Designing a nanobody against an anaerobic ribonucleotide reductase activator

A surface that mixes charged side chains with nonpolar ones poses an awkward problem: a binder must gain enough from covering it to repay the cost of stripping water from the charges. Such was the site here, on the anaerobic ribonucleoside-triphosphate reductase-activating protein from Bacillaceae. Every structure and binding outcome below was computed, and none was measured.

Target sequence: MTALNVAGVYHDSISNGEGWRSVLFVSGCPHRCKGCHNPNTWQQEFGSPYNEEEVFEQLTDNELLDGVTFSGGEPFLYTETLLPLARKIKEKGLNIWVYTGYVWEELLEHAENDLCTHQFLETIDVLVDGRFEIQKKDPSLKFRGSRNQRIIDVKASIKEGVLIELEE

Starting nanobody: QLQLVESGGGLVQAGGSMRLSCAASGTSDSKPNGWHRQAPGKQRELVARIIGSFTYFDDSVKGRFTISRDNTKNTVYLQMNSLKVEDTAVYYCAAPAGPIARLSDLQFYWGQGTQVTVSS

Numbering ran sequentially along each chain, without an antibody scheme. Each variant was built on and compared with the working design, the best one so far.

The first variant was Asp29Asn + Ser53Glu. In the binder's CDR1 loop, Asp29 had grazed target Lys90 and Gly93, while Ser53 in CDR2 had hydrogen-bonded to target Glu18. Predicted binding was sharply down, and no reliable complex emerged. Placing a glutamate beside Glu18 may have caused repulsion, although the two changes were not separated.

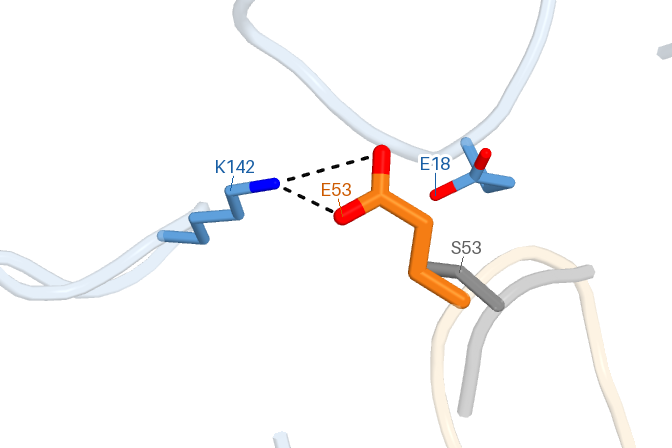
Ser53Glu near target Glu18 and Lys142, with the old side chain gray, the new one orange and target residues blue. Only one of the repeated predictions is pictured each time, with dashes for its possible hydrogen bonds; a bond that most other predictions lack is treated as absent in the text.

Phe54Asn replaced a CDR2 ring that lay against target Glu18, Phe143, Ile151 and Leu166 through Glu168. Binding was predicted to be far looser, and the nanobody could not be placed with confidence. A small polar amide was probably a poor cover for the nonpolar side chains in this patch.

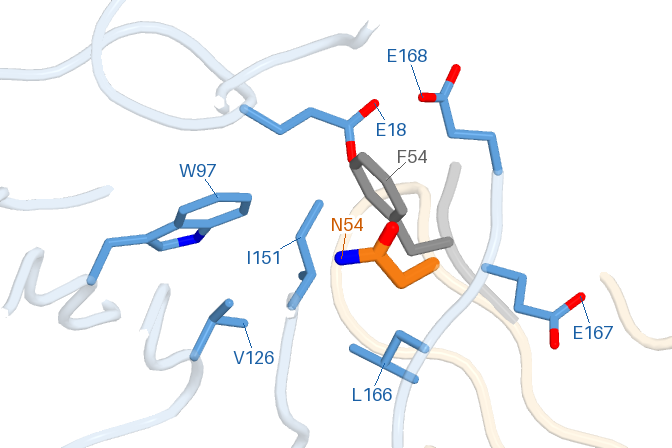
Phe54Asn laid onto the earlier pose, near target Trp97, Ile151 and Leu166.

Thr55Arg + Phe108Ile altered two loops. Thr55 in CDR2 had shared a backbone hydrogen bond with target Glu167, and Phe108 in CDR3 had rested on target Lys155 and Lys159. When the pair was modeled, the complex was greatly destabilized. With no dependable structure, the blame could have lain with either the added charge or the lost ring.

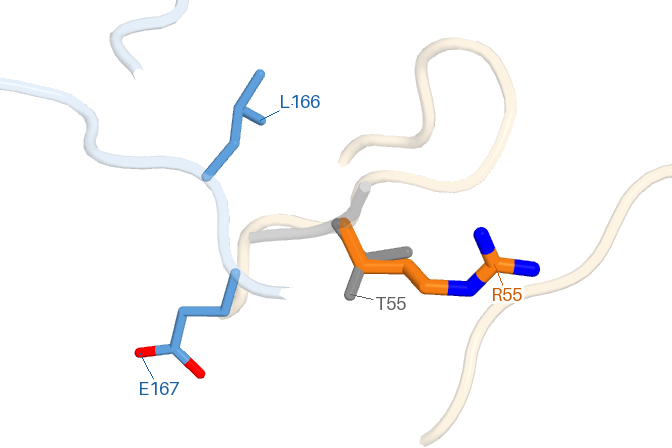
Thr55Arg beside target Leu166 and Glu167.

Gln107Trp changed a CDR3 residue that had no lasting contact with the target. The model indicated improved binding, and this became the working design. The tryptophan lay against target Glu122, Lys155 and Ile158, probably burying the isoleucine and the hydrocarbon stems of the charged residues. Elsewhere, binder Ser53 gained a hydrogen bond to target Lys142 and binder Phe108 reached target Ala156, while binder Arg49 and Pro96 lost their respective contacts with Ala156 and Lys155.

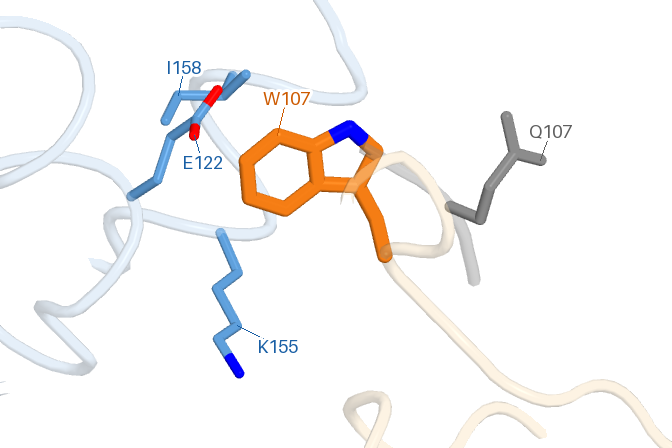
Gln107Trp with target Glu122, Lys155 and Ile158.

Ile51Leu + Tyr56Glu fell in CDR2, where Ile51 had touched target Val126 and Leu166, and Tyr56 had covered target Ile164. This binder fell far short of the working design in predicted binding and found no convincing docked position. A carboxylate would suit Ile164 poorly, though leucine's different branching may also have mattered.

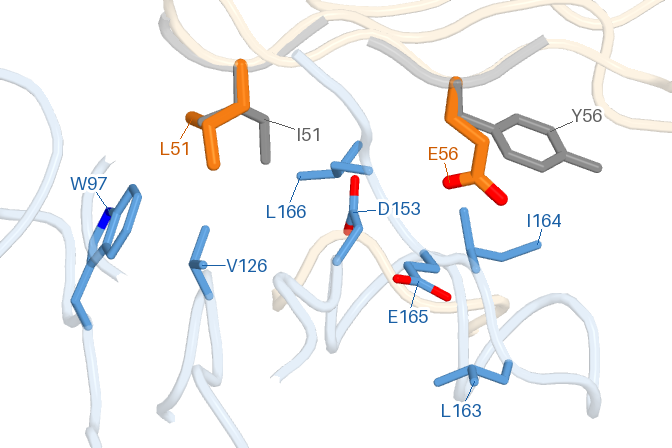
Ile51Leu + Tyr56Glu laid onto the earlier pose, near target Val126, Ile164 and Leu166.

Arg49Leu replaced the CDR2 residue that formed a salt bridge with target Asp153. The prediction was a steep drop in binding, with no trustworthy arrangement of the chains. Leucine could offer the aspartate neither charge nor hydrogen bonds, which likely explained the loss.

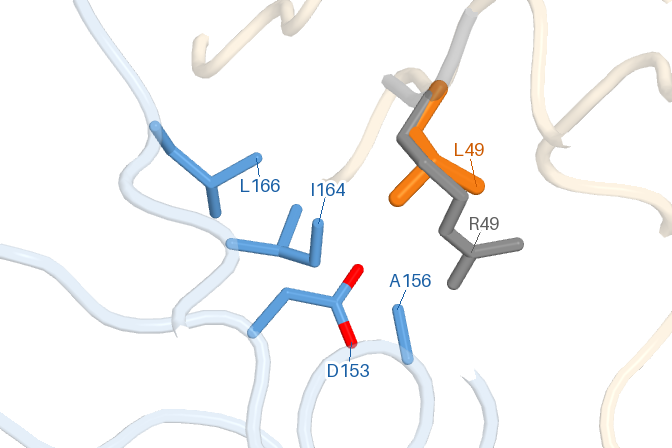
Arg49Leu laid onto the earlier pose, near target Asp153 and Ala156.

In Ile51Val + Ser53Asp, the isoleucine had contacted target Val126 and Leu166, and the serine had hydrogen-bonded to target Glu18 and Lys142. The variant was expected to bind much more loosely, and its placement was uncertain. As with glutamate at 53, repulsion from Glu18 was plausible, but the smaller valine could also have left a gap.

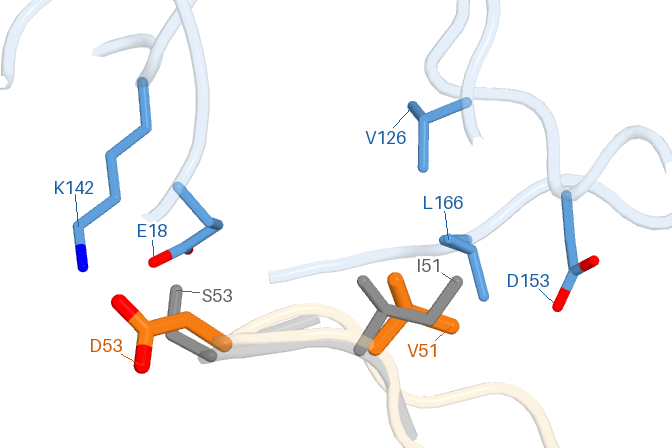
Ile51Val + Ser53Asp laid onto the earlier pose, near target Glu18, Val126, Lys142 and Leu166.

Arg49Tyr put an aromatic ring in place of the partner of target Asp153. The modeled complex was severely destabilized and had no well-defined geometry. Neither tyrosine nor leucine had substituted for arginine, suggesting that the charge pair mattered more than bulk.

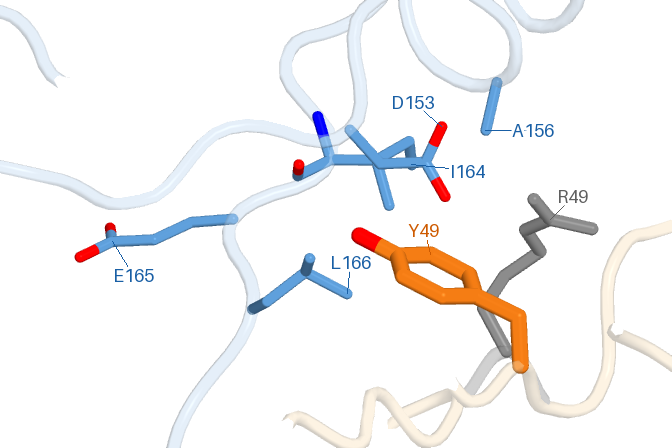
Arg49Tyr laid onto the earlier pose, near target Asp153, Ala156 and Ile164.

Trp107Glu exchanged the ring lying on target Glu122, Lys155 and Ile158 for an acid. The model reported badly impaired binding and gave no credible complex. Any attraction to Lys155 was presumably outweighed by lost packing and the nearby negative charge of Glu122.

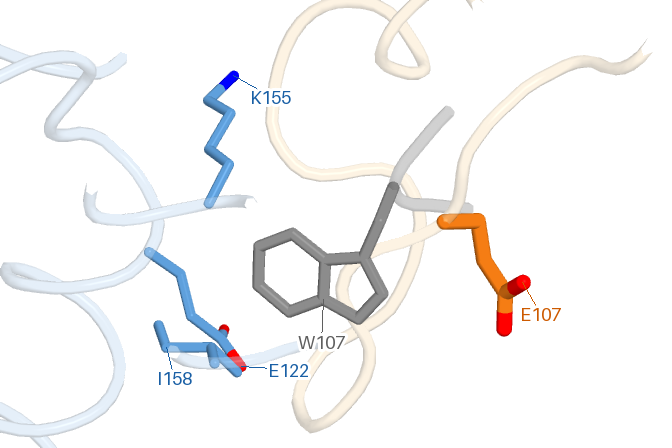
Trp107Glu with target Glu122, Lys155 and Ile158.

Phe54His changed the ring facing target Phe143, Ile151, Leu166 and their neighbors. This binder was predicted to underperform the working design by a wide margin, and its bound position was unresolved. A ring alone was apparently insufficient, and histidine, like asparagine, was probably too polar.

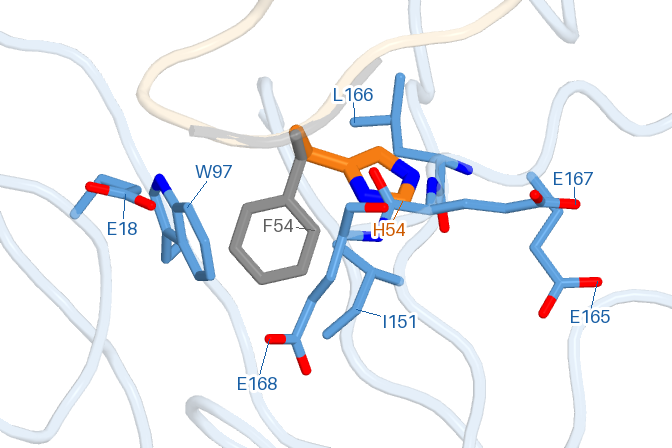
Phe54His laid onto the earlier pose, near target Trp97, Ile151 and Leu166.

Thr55Val swapped a hydroxyl for a methyl on the residue hydrogen-bonded to target Glu167. Predicted binding was essentially flat, so the working design kept threonine. The bond survived, as made sense for a link between backbones when the side chain kept its branched shape.

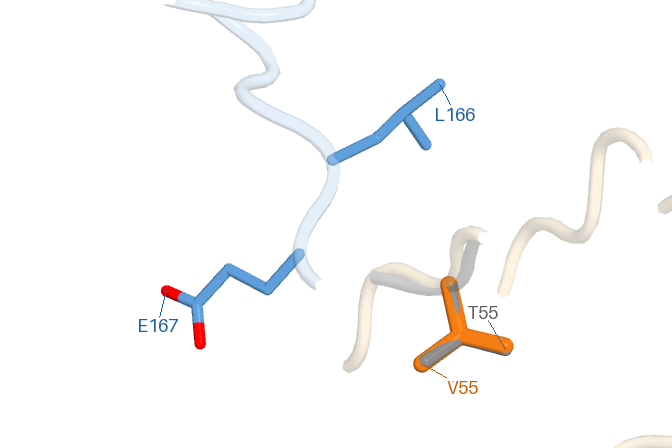
Thr55Val beside target Leu166 and Glu167.

Asp29Gln + Pro99His involved CDR1, where Asp29 now rested on target Gly93, and CDR3, where Pro99 met target Lys90 and Glu91. Binding was predicted to be tighter, and both changes were carried forward. Yet Gln29 only brushed target Lys92 and Gly93, and His99 scarcely reached Lys90. These contacts did not explain the gain, and neither change could be credited alone.

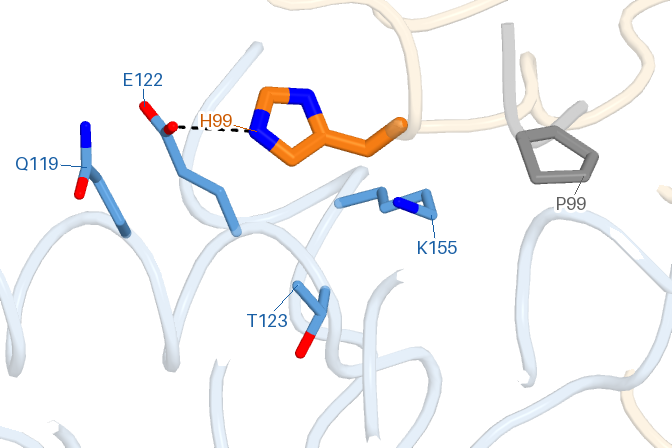
Pro99His, with the old binder laid onto the new pose, near target Gln119, Glu122, Thr123 and Lys155.

Phe54Leu + Ala97Val changed the ring on the target's Phe143, Ile151 and Leu166 patch, along with a CDR3 alanine that skimmed target Lys155. In the model the complex was stabilized, and this became the working design. Leu54 kept the patch, lost target Glu18 and gained target Trp97. Binder Val97 made a backbone hydrogen bond to Lys155, and binder Ile100 settled against target Thr123. Either change might have supplied the benefit.

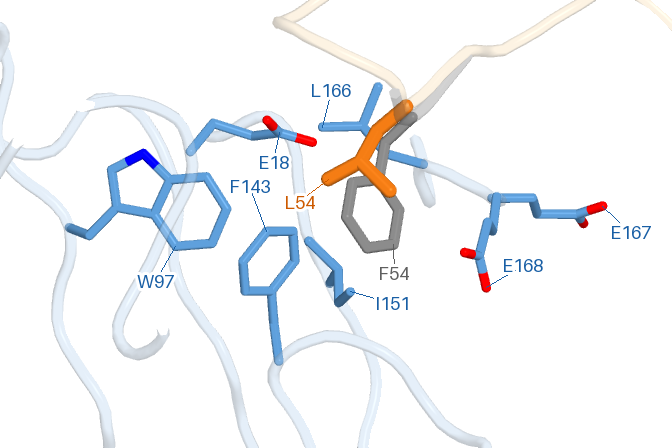
Phe54Leu among target Glu18, Trp97, Phe143, Ile151 and Leu166.

Leu54Phe put the ring back where leucine touched target Trp97 and the adjoining patch, leaving binder Val97 in place. The model indicated weaker binding, so leucine stayed. Phenylalanine contacted target Glu18 and Lys142 but lost Trp97. This isolated a benefit from leucine, probably a better fit to the nonpolar part of the site.

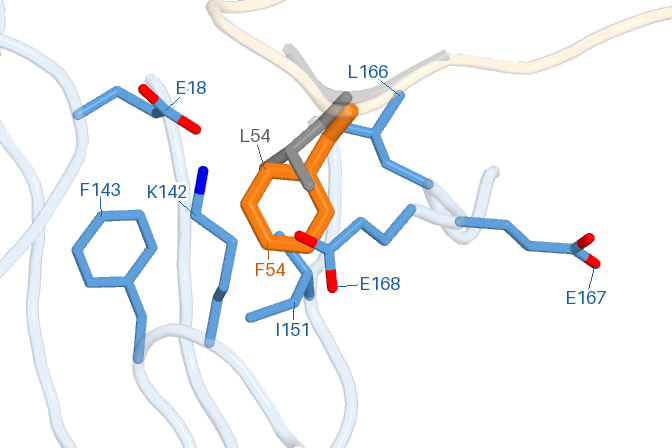
Leu54Phe among target Glu18, Lys142, Phe143, Ile151 and Leu166.

Tyr56Lys + Trp107Arg replaced the tyrosine on target Ile164 and the tryptophan on target Glu122, Lys155, Ile158 and Lys159. This binder trailed the working design badly in predicted binding, with no secure placement. Lost aromatic packing at either position, or repulsion between arginine and the target lysines, could have been responsible.

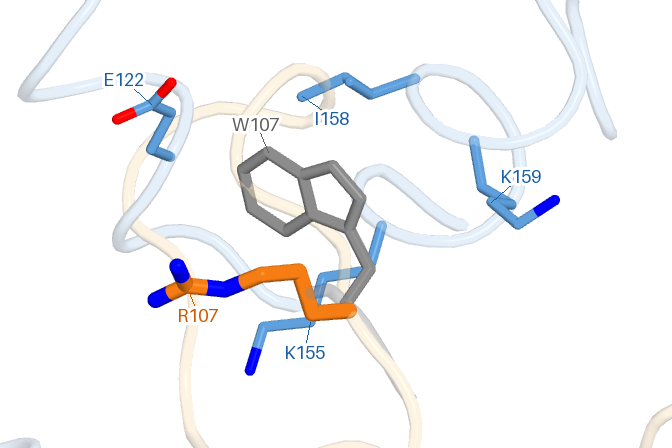
Trp107Arg laid onto the earlier pose, near target Glu122, Lys155, Ile158 and Lys159.

The best design overall carried Asp29Gln + Phe54Leu + Ala97Val + Pro99His + Gln107Trp. Its interface was modeled with confidence, and its predicted binding was far better than that of the starting nanobody.

Final sequence: QLQLVESGGGLVQAGGSMRLSCAASGTSQSKPNGWHRQAPGKQRELVARIIGSLTYFDDSVKGRFTISRDNTKNTVYLQMNSLKVEDTAVYYCAAPVGHIARLSDLWFYWGQGTQVTVSS

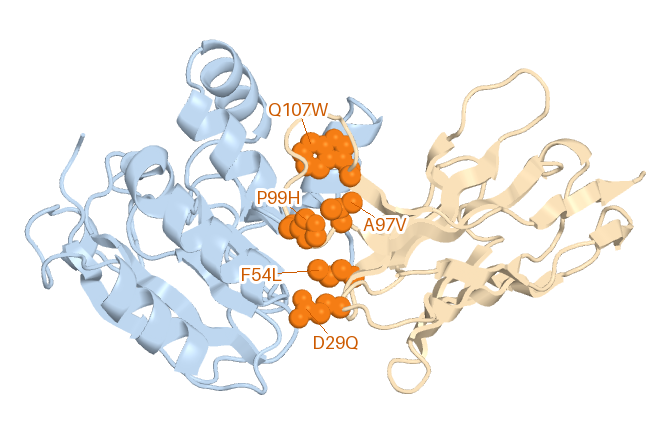
The final complex, with the target pale blue, the binder pale orange and side chains that differ from the start as orange spheres.

The predictions favored an interface carried mainly by the binder's CDR2 and CDR3. In CDR2 they favored arginine at 49, paired with target Asp153, and a nonpolar side chain at 54, with leucine ahead of phenylalanine. Position 55 bonded through its backbone and accepted threonine or valine. In CDR3 they favored tryptophan at 107, spread over target Lys155 and Ile158. Binder Ile51, Ser53, Tyr56 and Phe108 also appeared worth keeping, though they were changed only in pairs. The clearest things to avoid were losing the positive charge at 49, a polar residue at 54 and an acid at 107. Less certainly, the predictions also disfavored acids at 53, charges at 56 and arginine at 107.